# Side-chain swaps in a nanobody directed at a Desulfobacteraceae response regulator

The starting design was a 113-residue nanobody (VHH) that the prediction could not place on its target with confidence. The target was a response regulator, or possibly one domain of it, from an unclassified member of the Desulfobacteraceae. All structures and binding outcomes described here were computed, and none was measured.

Target sequence: MKKIKVMLVDDEEEFVTTLSERIKMRNFSSSVAFNGEQALQIVNDQVPDIMILDLKMPGIDGMEVLRRVKKAYPKVQVIILTGHGSEKDKKEALSLGAFGYLQKPVQIDELIRHIVKAHGAVADDT

Starting nanobody: DVQLVESGGGLVQPGGSLRLSCAASESISSFQFMAWYRQGPGEQRELVAVIFSDGTTFYADSVKGRFTISRDNAKNMVYLLMSNLRPEDTAVYYCNRDVRSPWGQGTQVTVSS

This is the structural model for those sequences.
């Protein structure tokens, strides 16, 4: 059975692993990356439908991941999930093509609703 | 590709009710979820309601308490029961599934006095 592929990118390993398990419990496919470099590598191997992306990470930060992913894979829907974002960061992320911008902590039901909304918003044969 | 056909729209007064139907060309029992979306003139398509295979549902805040999504796996049907309709609910309504199928023509709902 095909599942919506959700990729989670966050350097807080325990948080992202726990969130991944909760998403899998809702019958999504879930993969994780703990930094931007790993995320970009994984995307090239298995293009996700949805990326949940933290902004503040060492090395390649989330804004740069967003920029590269939307350029190379414009149908991938990116939802920012961050604990330390500013209004400037939110405006920049949305201008780069992020579908949504969420502040930690987030309830799992709210995140799932955003995932389904983003999936349905992909430009296609309309 | 799964074909999805929406029906049940129409013109209704504020406070009225409609039931929309979505007929699928294949068995829906294996779909992870089915969802209703709507699109007003010049607007982006927005999520209205979703039902998962385990029966769990979610609704947009604007329709909570007024709309109910349901499914009948035996008939390959998904429904959206809309009550207490408002002018802002006016839109073309579409259904779709977890692995996105081509959008159907939708069904027009117009709420006007």
């Amino acid at each position: 059975m095909k599942k919506i592929k959700v990729m989670l990118v966050d350097d807080e390993e325990e948080f992202v692993t726990t969130l991944s398990e909760r998403i899998k419990m809702r019958n999504f496919s879930s993969s994780v990356a703990f930094n931007g470099e790993q995320a970009l590598q994984i995307v090239n191997d298995q293009v996700p439908d949805i990326m949940i992306l933290d902004l503040k990470m060492p090395g390649i930060d989330g804004m740069e991941v967003l920029r590269r992913v939307k350029k190379a894979y414009p149908k991938v829907q990116v939802i920012i999930l961050t604990g330390h974002g500013s209004e400037k960061d939110k405006k920049e992320a949305l201008s780069l093509g992020a579908f949504g911008y969420l502040q930690k902590p987030v309830q799992i039901d709210e995140l799932i609703r955003h995932i389904v909304k983003a999936h349905g918003a992909v430009a296609d044969d309309t | 590709d799964v074909q999805l056909v929406e029906s049940g729209g129409g013109l209704v007064q504020p406070g009225g009710s409609l039931r929309l139907s979505c007929a699928a060309s294949e068995s829906i029992s294996s779909f992870q979820f089915m969802a209703w979306y709507r699109q007003g003139p010049g607007e982006q398509r927005e999520l209205v309601a979703v039902i998962f295979s385990d029966g769990t549902t979610f609704y947009a805040d604007s329709v909570k308490g007024r709309f109910t999504i349901s499914r009948d796996n035996a008939k390959n049907m998904v429904y959206l029961l809309m009550s207490n309709l408002r002018p802002e609910d006016t839109a073309v309504y579409y259904c779709n599934r977890d692995v996105r199928s081509p959008w159907g023509q939708g069904t027009q709902v117009t709420v006007s006095s």

Residues are numbered sequentially along each chain, not by an antibody scheme. Each trial was made from, and compared with, the best design up to that point, called the reference. Swaps always refer to nanobody residues.

## Trial 1. R97S

R97S, in CDR3, left predicted binding about the same. Replacing the long, cationic arginine with a small serine gave a model in which S97 just grazed target H119. The starting design remained the reference.

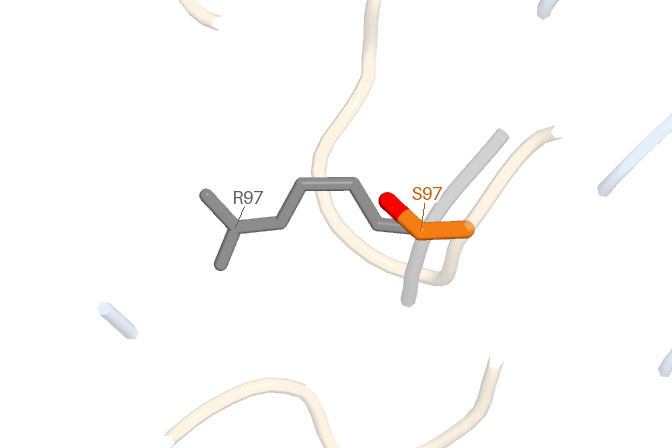
The R97S swap, with no target residue near enough to draw; close-ups show the old side chain in gray, the new one in orange and target residues in blue. These views use one predicted model apiece and draw its polar contacts as dashes; the text follows the consensus of the predictions, so the two can differ.

## Trial 2. D98L

The CDR3 swap D98L was predicted to diminish binding. It exchanged a carboxylate for a branched hydrocarbon, but neither design had a dependable placement, so no contact could explain the decline.

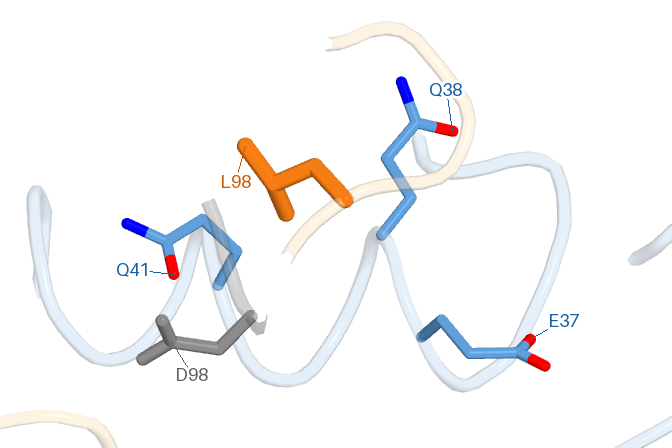
D98L with target E37, Q38 and Q41, the old binder laid onto the new pose.

## Trial 3. F33Y

With F33Y in CDR1, predicted binding was weaker. Tyrosine added a hydroxyl to the aromatic ring, and the nanobody's position on the target stayed uncertain. The swap was dropped.

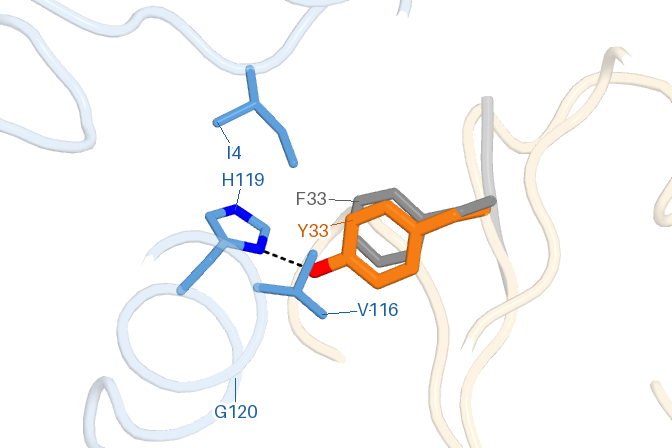
F33Y with target I4, V116, H119 and G120.

## Trial 4. F52Q/D98T/V99T

The predicted effect of F52Q/D98T/V99T was negative. These swaps removed an aromatic ring from CDR2 and put threonines in place of an acid and a hydrophobic residue in CDR3. No reliable pose emerged, and their individual contributions could not be separated.

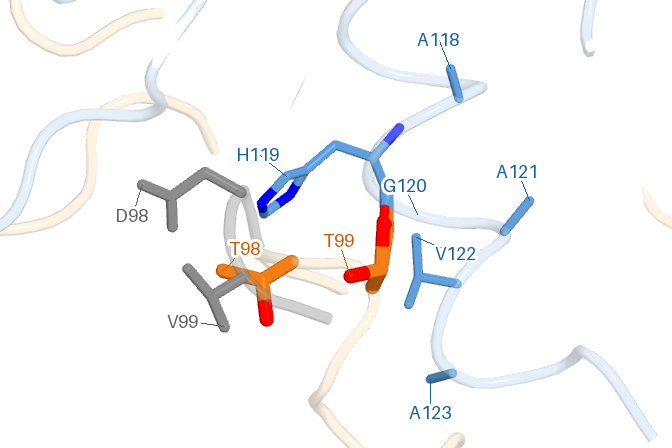
D98T and V99T with target residues A118 through A123, the old binder laid onto the new pose.

## Trial 5. F58Y

F58Y, in CDR2, was predicted to destabilize the complex. The ring became more polar at its tip, but with the binding mode still unresolved, the structural cause was unknown.

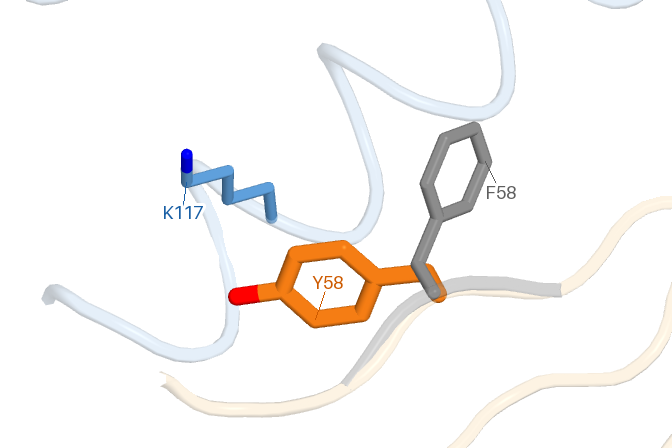
F58Y with target K117, the old binder laid onto the new pose.

## Trial 6. F52Y

Predicted binding was weaker with F52Y, which added a hydroxyl to another CDR2 phenylalanine. There was again no trustworthy interface to interpret, and the starting design stayed the reference.

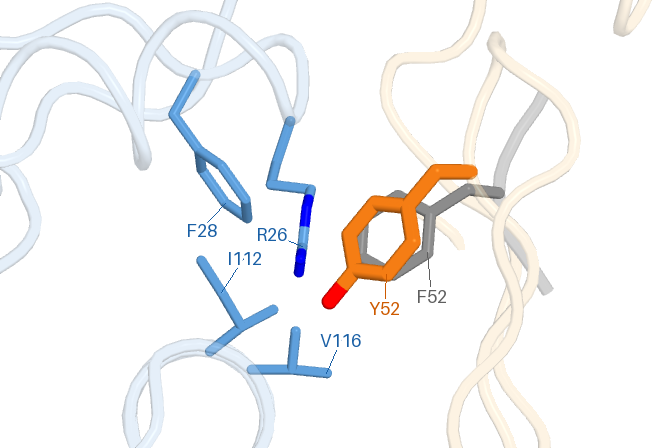
F52Y with target R26, F28, I112 and V116.

## Trial 7. F33W/R97S/D98E

F33W/R97S/D98E was predicted to boost binding greatly. The nanobody now took up a defined position, with W33 of CDR1 lying against target I4, F28 and V116. In CDR3, E98 rested on target N27 and hydrogen-bonded to it, while S97 lightly brushed target I4.

The broad indole of tryptophan plausibly suited this hydrophobic patch, and glutamate reaches one methylene farther than aspartate. R97S had been neutral alone, but the gain could not be assigned to any one swap. This variant became the reference.

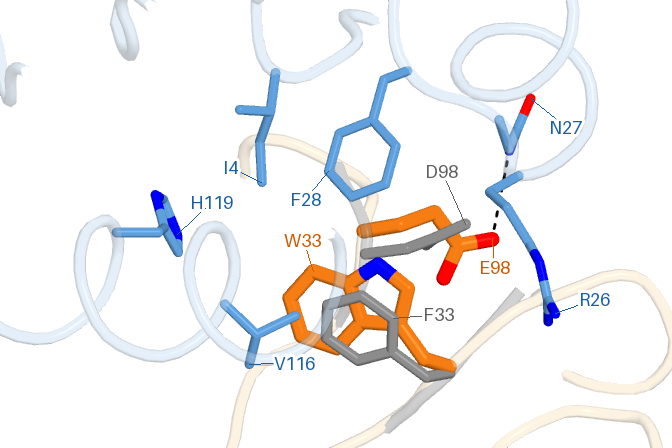
F33W and D98E with target I4, N27, F28 and V116 among the residues drawn, the old binder laid onto the new pose.

## Trial 8. W33Y/N96H/R100V

W33Y/N96H/R100V made predicted binding far weaker. In the reference, W33 covered the hydrophobic patch, and N96 of CDR3 sat at the edge of target H119. R100, also in CDR3, lay along target K2, K3 and I4, with a backbone hydrogen bond to K2 and a salt bridge to target D49.

The variant could no longer be placed reliably. A smaller ring at 33 and the missing charge at 100 may have contributed, although neither was isolated here. The reference was kept.

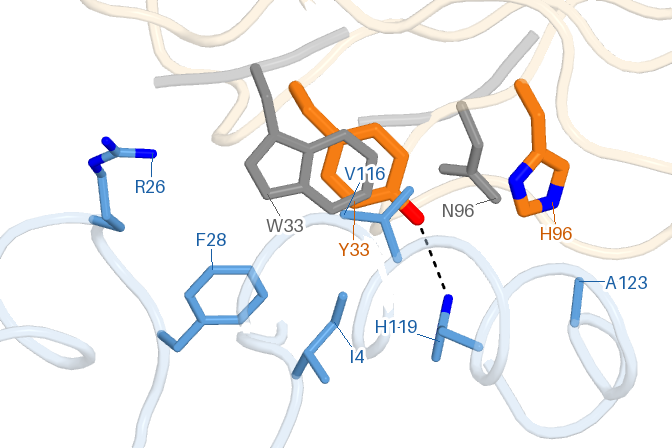
W33Y and N96H with target I4, F28, V116 and H119 among the residues drawn.

## Trial 9. R100E

The charge reversal R100E had essentially no predicted effect. E100 kept the backbone hydrogen bond to target K2, but gave up arginine's packing and salt bridge and put a negative charge near target D49. On the other hand, R100 had been close to the like-charged target K5, and nanobody N96 now formed a hydrogen bond to target H119. These changes may have offset one another. The reference was unchanged.

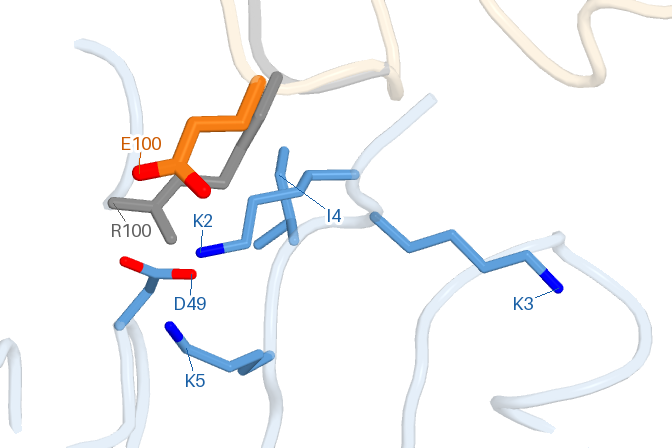
R100E with target K2, K3, I4, K5 and D49.

## Trial 10. F58Y/E98W/R100G

The combination F58Y/E98W/R100G was predicted to destabilize the complex. F58 had lain against target R113 and K117, whereas Y58 kept only R113. W98 spread over target M1, K3 and N27 but lacked glutamate's hydrogen bond to N27. G100 retained only a faint contact with target K2.

Nanobody N96 again gained its hydrogen bond to target H119. That bond and the added aromatic surface apparently did not make up for the losses, and the variant was set aside.

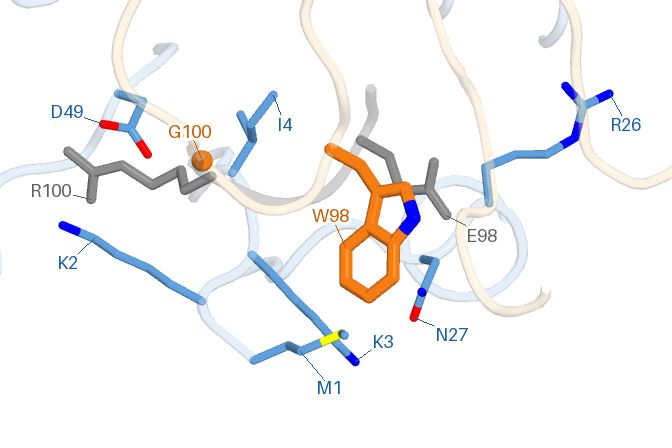
E98W and R100G with target M1, K2, K3, N27 and D49 among the residues drawn.

## Trial 11. R100K

Predicted binding was stronger with R100K. Lysine preserved the backbone hydrogen bond to target K2, the packing against K2 and D49, and the salt bridge to D49. It no longer lay against target K3 and I4, and the close approach to the positive target K5 was gone.

Lysine may therefore have kept the attraction while avoiding the repulsion, where glutamate had merely exchanged one unfavorable neighbor for another. The bond from nanobody N96 to target H119 also appeared, but it had done so in trials 9 and 10 without a net gain. R100K joined the reference.

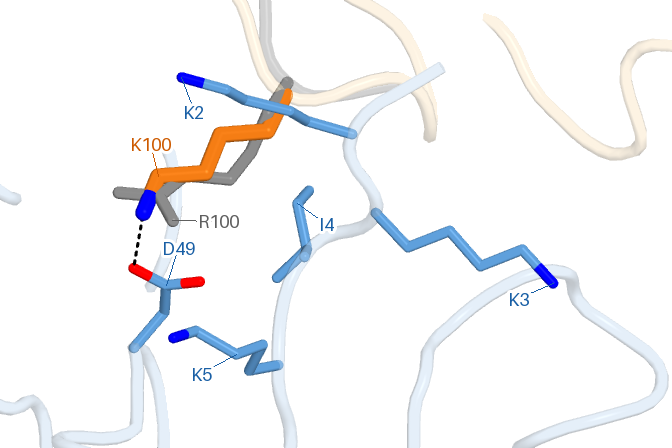
R100K with target K2, K3, I4, K5 and D49.

## Trial 12. F31H

For F31H in CDR1, the predicted effect was negative. F31 had made glancing contact with target M1, and the smaller, more polar histidine had no persistent partner. Loss of this nonpolar contact may have mattered, though it was a slender explanation. F31 was retained.

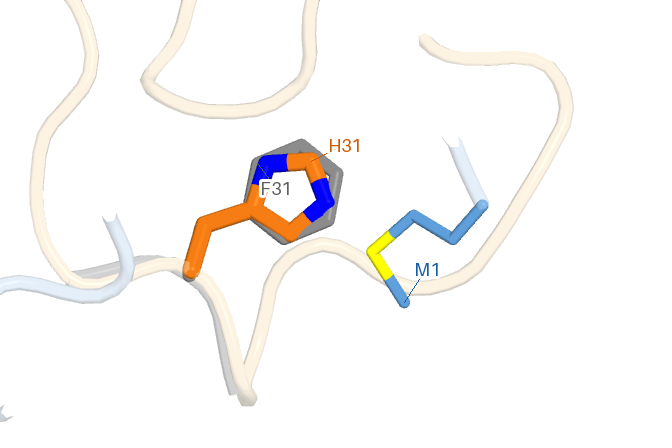
F31H with target M1.

## Trial 13. F52I

F52I was predicted to diminish binding sharply. F52 had rested against target R26 and I112, while isoleucine only skimmed R26. Elsewhere, nanobody N96 lost its hydrogen bond to target H119, and framework W103 lost its packing against the same residue.

Hydrophobicity alone thus seemed insufficient. A flat phenyl ring can lie along an arginine while reaching a neighboring aliphatic group, which the shorter, branched isoleucine apparently could not do. The swap was discarded.

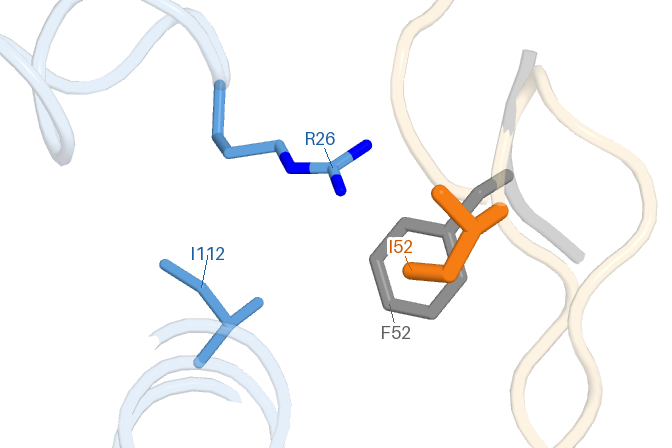
F52I with target R26 and I112.

## Trial 14. F52D

With F52D, predicted binding was much weaker. Aspartate might in principle have paired with target R26, but the nanobody instead lost its defined pose. A short, charged side chain was probably a poor substitute for a ring that also covered target I112. F52 stayed in the reference.

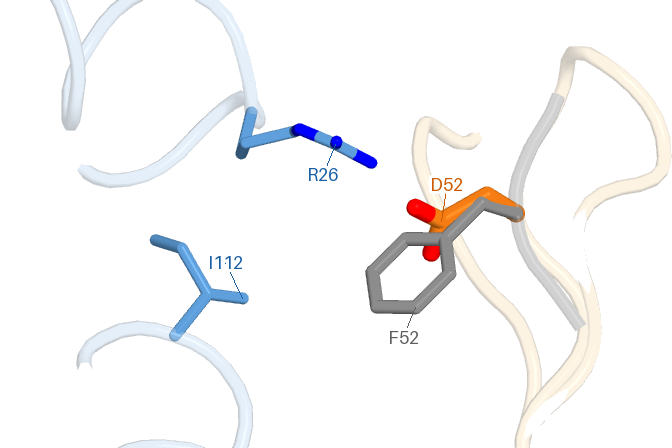
F52D with target R26 and I112, the variant laid onto the earlier design's pose.

## Trial 15. N96G

N96G was predicted to stabilize the complex substantially. N96 had hydrogen-bonded to target H119, whereas G96 made no lasting contact, so the contacts did not explain the gain. Glycine may have relieved crowding or allowed a better backbone shape at the base of CDR3, but this was conjecture. The swap was carried into the reference.

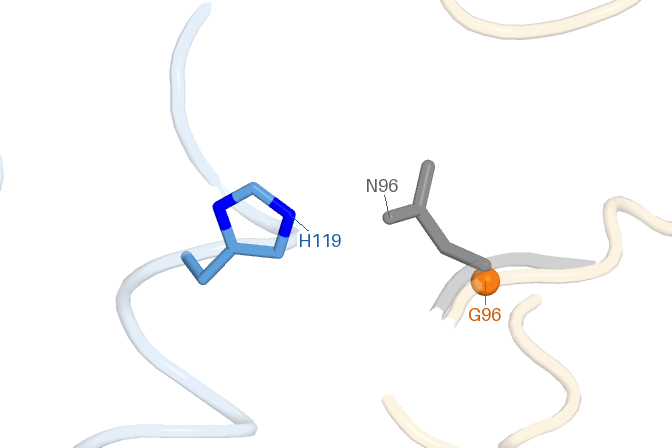
N96G with target H119.

## Trial 16. S97N

The neighboring swap S97N led to weaker predicted binding. Serine and asparagine both made only marginal contact with target I4 and H119. The larger amide gained nothing visible, and the contacts gave no reason for the decline. S97 was kept.

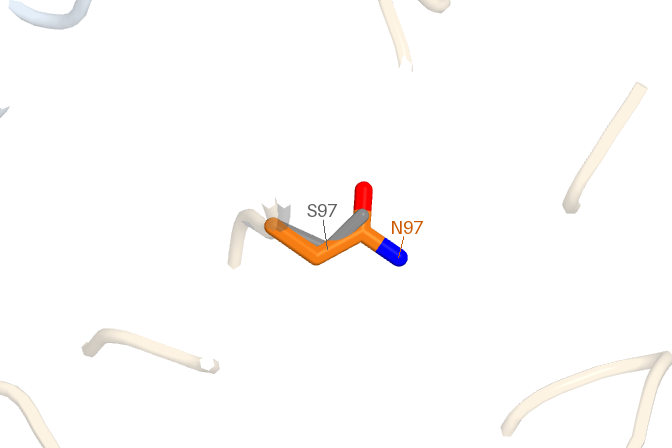
S97N, with no target residue near enough to draw.

## Trial 17. F52P/D54R/K100E

The predicted effect of F52P/D54R/K100E was strongly negative. In CDR2, P52 lost the contacts with target R26 and I112, and R54 lost aspartate's light touch on R26. E100 kept the backbone bond to target K2, lay against K2 and I4, and formed a salt bridge with target K5, but now faced target D49 with a like charge. Framework R45 also lost its hydrogen bond to the backbone of target G120.

The decline was consistent with the other replacements of F52, although the swaps were not separated. The reference stood.

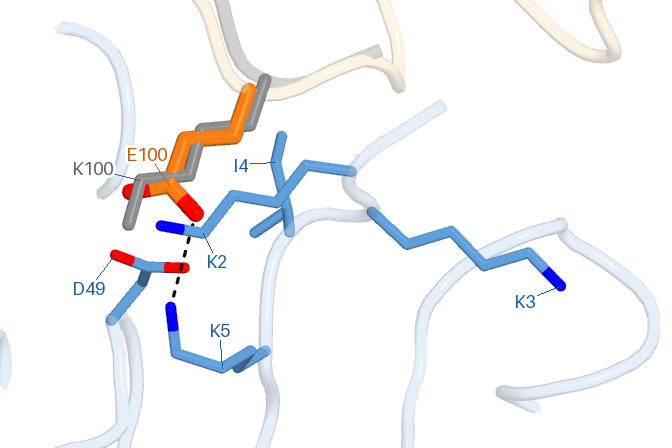
K100E with target K2, K3, I4, K5 and D49.

## The final design

The best design was that of trial 15, carrying F33W/N96G/S97 in place of R97, D98E and R100K, or F33W/N96G/R97S/D98E/R100K in full. Its predicted binding was far stronger than that of the starting design, and its interface was modelled with confidence.

Final nanobody: DVQLVESGGGLVQPGGSLRLSCAASESISSFQWMAWYRQGPGEQRELVAVIFSDGTTFYADSVKGRFTISRDNAKNMVYLLMSNLRPEDTAVYYCGSEVKSPWGQGTQVTVSS

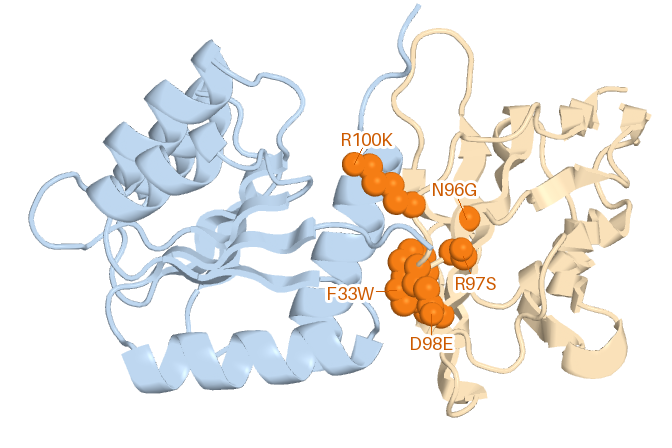
The final complex, with the target in pale blue, the nanobody in pale orange and the side chains that differ from the start as orange spheres.

## What the predictions favor for this target

The predictions favored aromatic coverage of the target's nonpolar surface. Nanobody W33 covered target I4, F28 and V116, F52 spanned helical R26 and I112, and F58 lay against helical R113 and K117. Position 52 had the clearest requirement, since every variant that replaced its phenylalanine fared worse.

The nanobody framework extended this surface. Y37 hydrogen-bonded to the backbone of target V116, L47 contacted target V116 and K117, and W103 lay on target H119 and G120. R45 bonded to the backbone of target G120 and paired with target D124. These framework positions were not varied.

Along the target's loops, the preferred arrangement was lysine at 100, pairing with target D49 and bonding to the backbone of target K2, and glutamate at 98, hydrogen-bonding to target N27. Nanobody V2, F31 and V99 gathered around target M1. Small residues were favored at the base of CDR3, with glycine at 96 and serine at 97.

The predictions argued against histidine at 31, asparagine at 97, tyrosine at 33 or 58, and any of the tested substitutes for F52. They also cautioned against preserving a hydrogen bond for its own sake, since a large predicted gain came with the removal of the one at position 96.